Q: The target is a DOMON domain-containing protein from Cyanophyceae: MAKKVVGIHLVCRQRLRVEELGNGKFKSGHWKIAESSANTAQYLALHESKNQPSYKQGIIEKWERSSERPDRIIFYVKATDEQKEWVGGGTGEKGYLWSDE

The starting nanobody, numbered sequentially along its chain, is: QVQLQESGGGLVQPGGSLRLSCAASGFSISDYLLSWVRQAPGEGREWVSAIVVVVGMTYYADSVKGRFTIARDNVKNTLYLLMDSLKSDDTAVYYCARRDPPEGGLPVYSIWGQGTQVTVSS

Backbone model:
């Protein structure tokens, strides 16, 4: 049980998967993210593209399965102010920050 | 073996400053979200500040913004709360807590320190 996902970075173009909830909170979904990653992730960062800093980020408070798309999840996030640079070396539009062993 | 231990509390006059420390053992703070939580006598708990340690992402309650600063030292495996411009309303026991991973419900904190008393009195 050495490494676990601490942060999730997603390409979320045009804010299409962001809904403001008021009181500094937002939700973002319907993402294909493994439950094991969602269960350990502590923050979410949303980017227009991998080469731009996040435009929306924060501390994940909870997640739930999408009723519309049961293989997808919705994150509920308390927004924070500091933009994050993209993390992850894969070719897809998902990046993960992993814990040290 | 997993432990958090707070220190640095004390008696201070209004307008004064304190630095609280939270020493962690049995785990690396780098892997977790850590919070400062306070509780005044007869009141509920208030989450005053949090940090996702690995990236330095911070949260502050409105009641302490601009006055309190959360910080960490990964080498010493220690979390800090720098408190400035203290008011009588800040009187409380201050706890350091480690958040469990989210699991589709409200946040859960299973690992807590014993607390350190801060008293702001003229």
């Amino acid at each position: 049980m050495a490494k676990k996902v601490v942060g999730i970075h997603l390409v979320c173009r045009q804010r299409l998967r962001v809904e403001e909830l008021g009181n500094g909170k937002f939700k973002s979904g319907h993402w294909k993210i493994a439950e094991s990653s969602a269960n350990t992730a502590q923050y979410l960062a949303l980017h227009e593209s991998k080469n731009q800093p996040s435009y929306k980020q924060g501390i994940i408070e909870k997640w739930e399965r999408s009723s519309e798309r049961p293989d997808r999840i919705i994150f509920y996030v308390k927004a924070t102010d500091e933009q994050k640079e993209w993390v992850g070396g894969g070719t897809g539009e998902k990046g993960y920050l992993w814990s040290d062993e | 073996q997993v432990q958090l231990q707070e220190s640095g509390g004390g008696l201070v006059q209004p307008g004064g400053s304190l630095r609280l420390s939270c020493a962690a053992s049995g785990f690396s703070i780098s892997d977790y979200l850590l919070s400062w939580v306070r509780q005044a006598p007869g009141e509920g708990r208030e989450w005053v500040s949090a940090i996702v340690v690995v990236v330095g992402m911070t949260y502050y309650a409105d009641s302490v913004k601009g006055r309190f600063t959360i910080a960490r030292d990964n080498v010493k495996n220690t979390l800090y709360l720098l408190m400035d411009s203290l008011k009588s309303d800040d009187t409380a026991v201050y706890y350091c807590a480690r958040r469990d991973p989210p699991e589709g419900g409200l946040p859960v904190y299973s690992i807590w320190g014993q607390g350190t008393q801060v008293t702001v009195s003229s």

A: Every structure and effect on binding described here comes from computation, not experiment.

Q: Binder V55 rests against target Y43 and K84, its backbone hydrogen-bonding to K84, while binder R99 hydrogen-bonds to the target's I60 backbone. How do V55->A and R99->I together affect affinity?

A: Predicted affinity falls sharply, and no reliable pose emerges. Alanine offers less packing surface and isoleucine cannot make arginine's hydrogen bond, so either could be responsible.

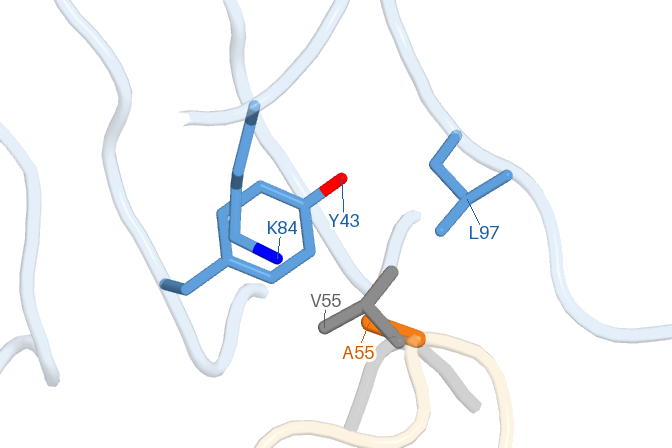
V55->A is shown near target Y43, K84 and L97, with the old side chain gray, the new one orange and target residues blue. Each close-up shows one of several predicted models, with close polar atoms joined by dashes; the discussion ignores those that don't recur across predictions.

Q: True or false: at those same positions, V55->G with R99->E changes binding very little.

A: False; modelled binding deteriorates greatly, leaving the pose uncertain. The valine packing and arginine bond are presumably lost again, and glutamate may also repel the target's nearby E61.

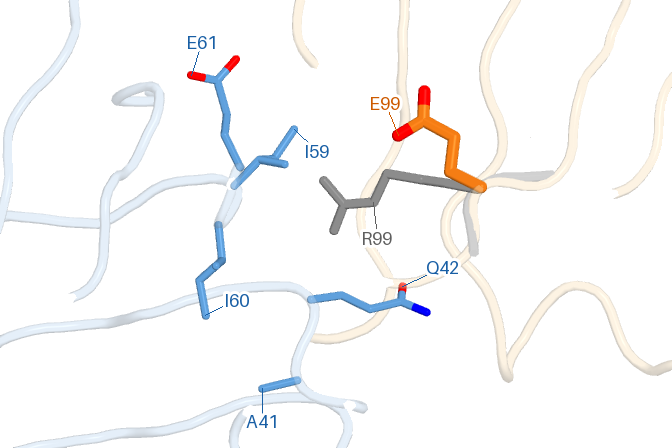
R99->E is overlaid on the parent's pose near target I60 and E61.

Q: Binder D31 contacts target S99 and hydrogen-bonds through its backbone to Q42; binder G104 grazes target K62 and W63. Do D31->N and G104->Y strengthen binding?

A: Yes, stronger binding is predicted, and this mutant becomes the parent. The asparagine only brushes target S99 and D100, and the tyrosine W63, so contacts explain little. Removing a negative charge beside target D100 may help.

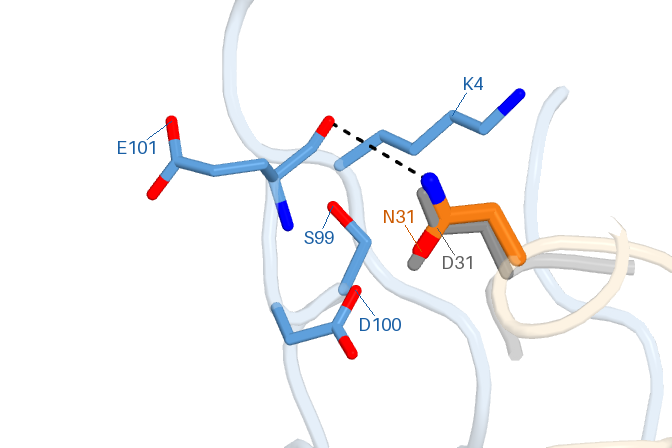
D31->N is shown near target K4, S99 and D100.

Q: In the binder's CDR3 loop, P101 touches target T40, while P102 lies against target I60 and makes a backbone hydrogen bond to W63. Which way does affinity move with P101->L and P102->D?

A: Upward, in the prediction, and both are kept. The leucine settles against target N39, the aspartate skims it, and binder L33 gains contact with target Q42. Replacing two rigid prolines may let the loop sit more comfortably.

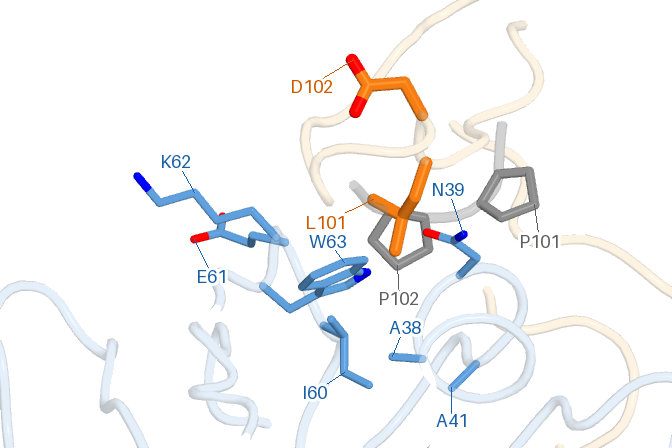
P101->L and P102->D are shown near target N39, I60 and W63.

Q: Binder R99 bonds to the target's I60 backbone, and binder G105 pairs backbone to backbone with target W63. What is the effect of R99->Y with G105->I?

A: Computed affinity drops steeply, with no trustworthy pose. Tyrosine may fail to replace arginine's bond, and branched isoleucine may disfavor a loop shape that glycine allows.

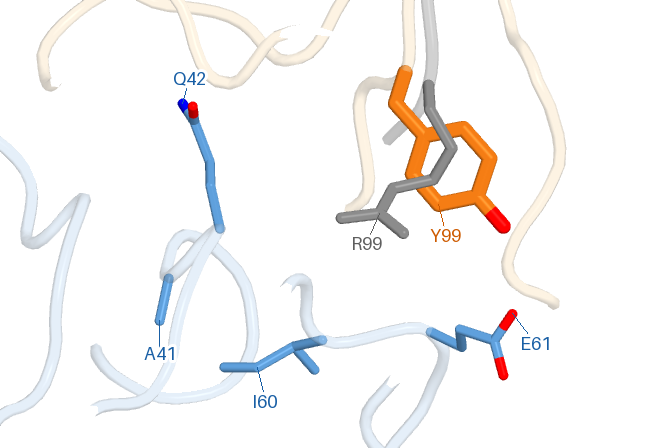
R99->Y is overlaid on the parent's pose near target Q42, I60 and E61.

Q: Binder Y59 leans on target K78, and binder G105 has that bond to W63. True or false: Y59->S with G105->F makes little difference.

A: False; predicted binding weakens. The serine hydrogen-bonds to target K78, the phenylalanine meets target N39 instead of bonding to W63, and binder L33 loses its packing against target Q42. The new contacts apparently cannot repay those losses.

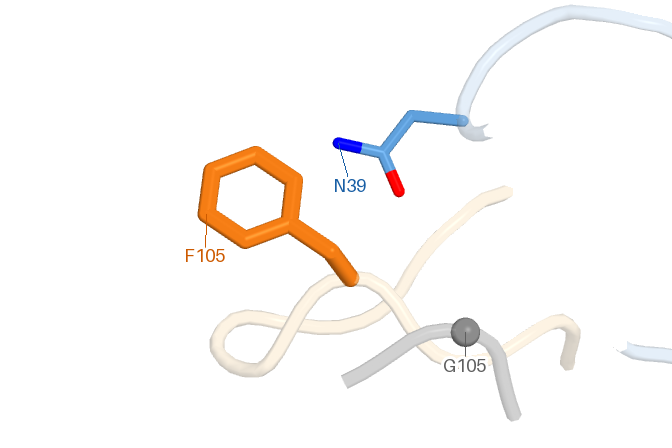
G105->F is shown near target N39, with the parent overlaid on the mutant's pose.

Q: Binder Y32 lightly touches target K4 and Q42, and binder V52 sits against Q42. Do Y32->L and V52->R bring stronger binding?

A: No, modelled binding is much weaker, and no dependable pose is found. A long, charged arginine may not fit where the compact valine sits, though the leucine could also contribute.

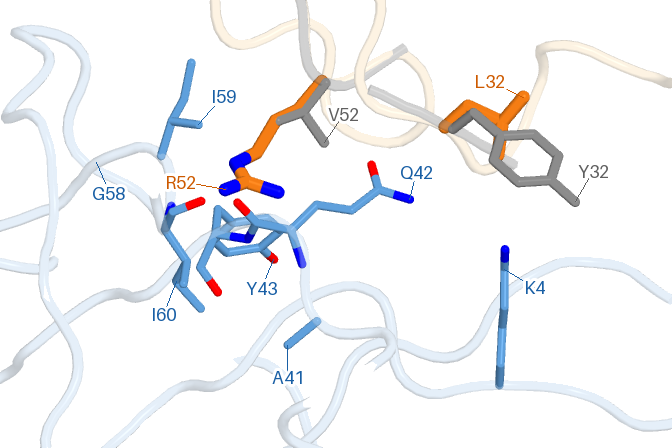
V52->R and Y32->L are overlaid on the parent's pose near target K4, Q42 and Y43.

Q: Binder M57, in CDR2, spans target Y43, G58, I59, T80 and K84. Where does M57->I take affinity?

A: Downward, by prediction. Isoleucine keeps target I59, T80 and K84 but misses Y43 and G58, while contacts around target K4 and Q42 rearrange. Methionine's longer, flexible chain probably covers this patch better.

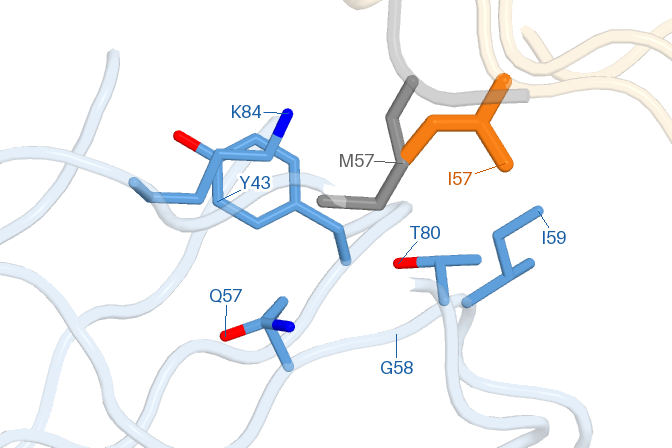
M57->I is shown among target Y43, G58, I59, T80 and K84.

Q: Binder Y59 contacts target K78, and binder L101 contacts target N39. How do Y59->F and L101->D affect affinity?

A: Expected affinity decreases greatly, and the pose is too uncertain to read contacts from. Losing the tyrosine hydroxyl, or exchanging leucine's packing for a charge that prefers water, could be the cost.

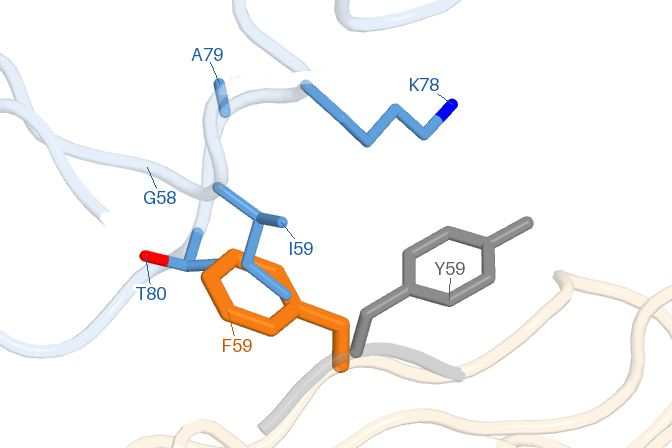
Y59->F is overlaid on the parent's pose near target I59, K78 and T80.

Q: Binder L33 touches target Q42 and I59, its backbone bonding to Q42; binder L106 grazes target K62. True or false: L33->F with L106->Q changes binding very little.

A: True, as predicted here, and the parent stays. Phenylalanine preserves leucine's contacts, while glutamine only brushes target K62 and W63. Elsewhere, gains at target K4 and L97 may offset lost packing at N39.

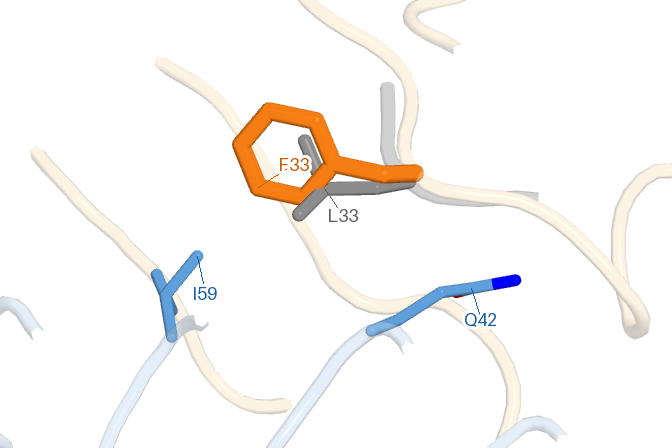
L33->F is shown beside target Q42 and I59.

Q: Binder L33 and V52 both rest against target Q42, with L33 also reaching I59. Does L33->H with V52->S strengthen binding?

A: No, computed binding weakens severely, without a credible pose. Both mutations make a hydrophobic side chain polar, suggesting that this patch prefers nonpolar packing, although their effects cannot be separated.

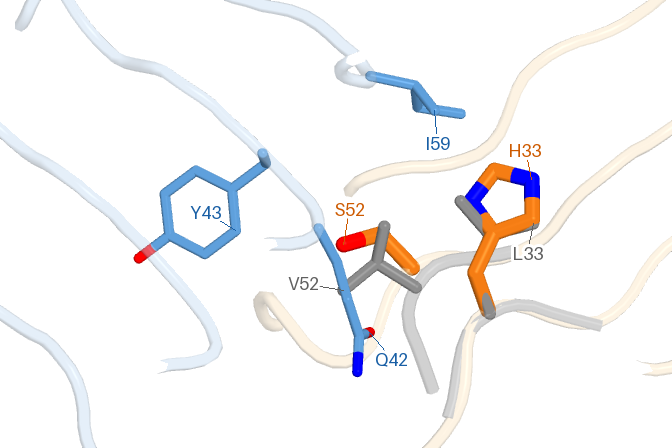
L33->H and V52->S are overlaid on the parent's pose near target Q42, Y43 and I59.

Q: Binder D102 makes only glancing contact with target N39. Which direction does affinity move with D102->M?

A: Upward, in the model, making this the new parent. Methionine lies against target N39, I60 and K62, and its backbone bonds to that of N39. Binder L101 shifts from target N39 to T40. The long, uncharged side chain likely fills space that aspartate leaves empty.

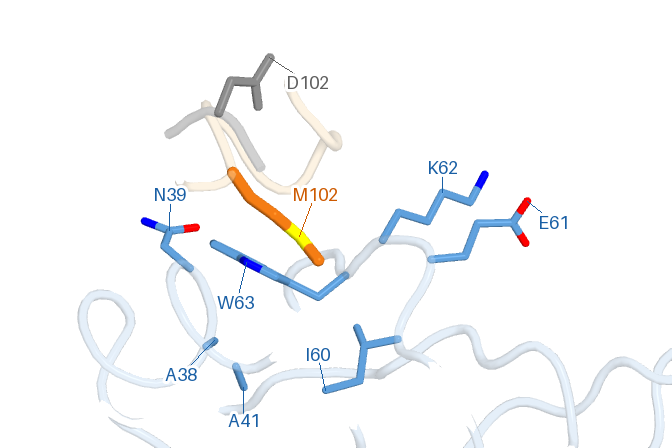
D102->M is shown among target N39, I60 and K62.

Q: Binder N31 now bonds through its backbone to target K4 and Q42, and binder G105 still pairs with target W63. What do N31->Y and G105->L do to affinity?

A: Predicted affinity falls a long way. The tyrosine contacts target V6, S99 and D100, bonding to the D100 backbone. The leucine touches target W63 and E64 but lacks glycine's bond. Binder L33 loses its bond to target Q42, and binder V52 parts from target Y43 and I59. Despite some gains elsewhere, the added bulk seems to unseat existing contacts.

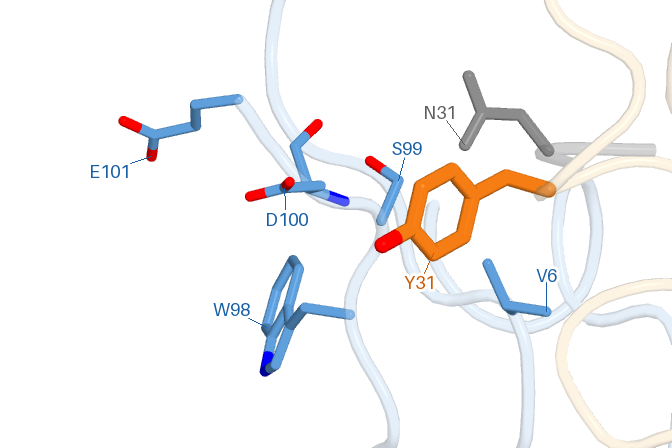
N31->Y is shown near target V6, S99 and D100.

Q: Binder N31 has those backbone bonds, and binder M57 covers target Y43, Q57, G58, I59, T80 and K84. True or false: N31->Y with M57->L leaves binding about the same.

A: False; modelled binding deteriorates. The tyrosine keeps both bonds and adds one to target D100, but leucine reaches only target Y43 and K84. Reduced coverage is the likelier cause, consistent with M57->I, though this pair does not isolate it.

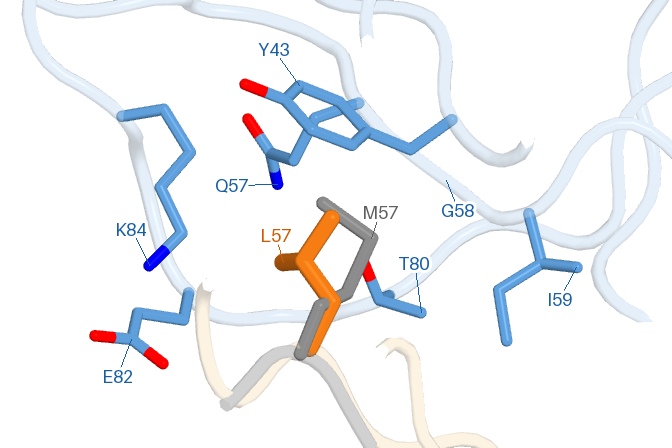
M57->L is shown among target Y43, I59, T80 and K84.

Q: Binder G105 bonds to target W63, and binder L106 now rests on target K62. Do G105->W and L106->Y improve on the parent?

A: No, much weaker binding is predicted. The backbone bond and K62 contact both survive, and tryptophan adds packing against target W63 and E64, so the contacts do not explain the drop. Loop strain is one possibility.

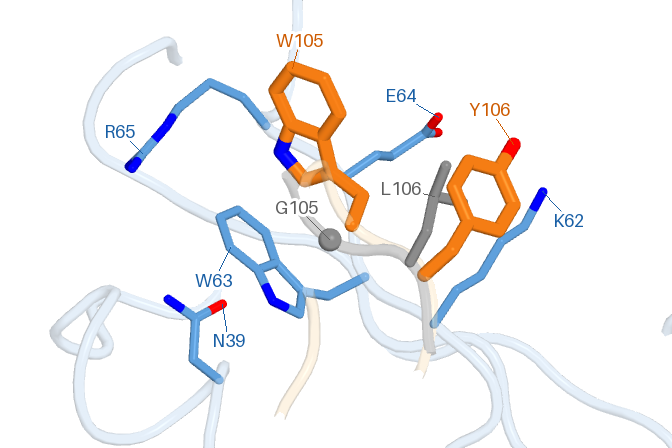
G105->W and L106->Y are shown near target K62, W63 and E64.

Q: Binder Y32 skims target K4 and Q42, and binder Y59 lies against target K78. Which way does affinity go with Y32->L and Y59->F?

A: Sharply downward, by computation. The leucine only grazes target Q42, and the phenylalanine leaves target K78 for I59 and T80. Binder L33 and V55 lose their backbone bonds to target Q42 and K84, suggesting a disturbance that spreads beyond the mutated sites.

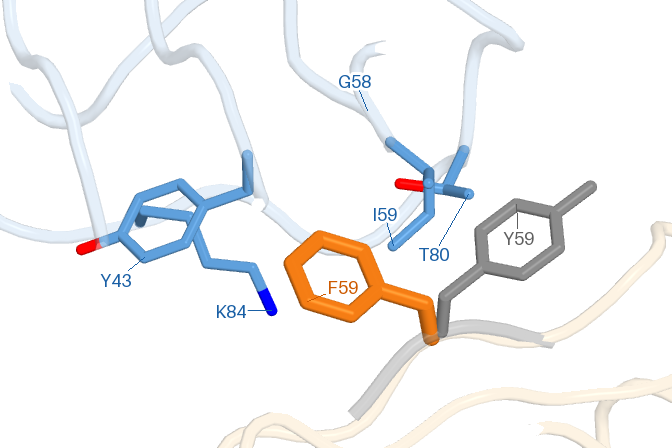
Y59->F is shown near target I59 and T80, with the parent overlaid on the mutant's pose.

Q: Which design is best overall?

A: The one carrying D31->N, P101->L, P102->M (by way of aspartate) and G104->Y, which is predicted to bind far better than the start: QVQLQESGGGLVQPGGSLRLSCAASGFSISNYLLSWVRQAPGEGREWVSAIVVVVGMTYYADSVKGRFTIARDNVKNTLYLLMDSLKSDDTAVYYCARRDLMEYGLPVYSIWGQGTQVTVSS

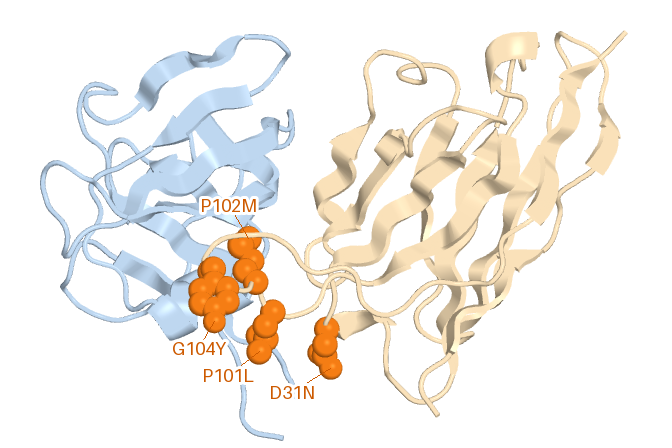
The final complex is shown with the target pale blue, the binder pale orange and side chains that differ from the start as orange spheres.

Q: What does this target want from a binder?

A: The predictions favor flexible, nonpolar side chains supported by backbone hydrogen bonds. Single mutations give the clearest evidence: methionine at binder position 57 spreads across the target patch around Y43, I59 and K84, and methionine at 102 reaches target N39, I60 and K62.

Paired mutations make the rest more tentative. On the binder, the predictions favor leucine or phenylalanine at 33 and compact valine at 52 against target Q42 and I59, valine at 55 beside target Y43, tyrosine at 59 on target K78, and leucine at 101 by target T40. They also favor keeping binder R99 and G105, which bond to the target backbone at I60 and W63, and the binder's backbone bonds from 31 and 33 to target Q42.

They argue against replacing binder R99, adding bulk at 105, using a shorter, branched side chain at 57, or making 33 and 52 polar. Extra contacts from a larger residue do not by themselves mean better predicted binding.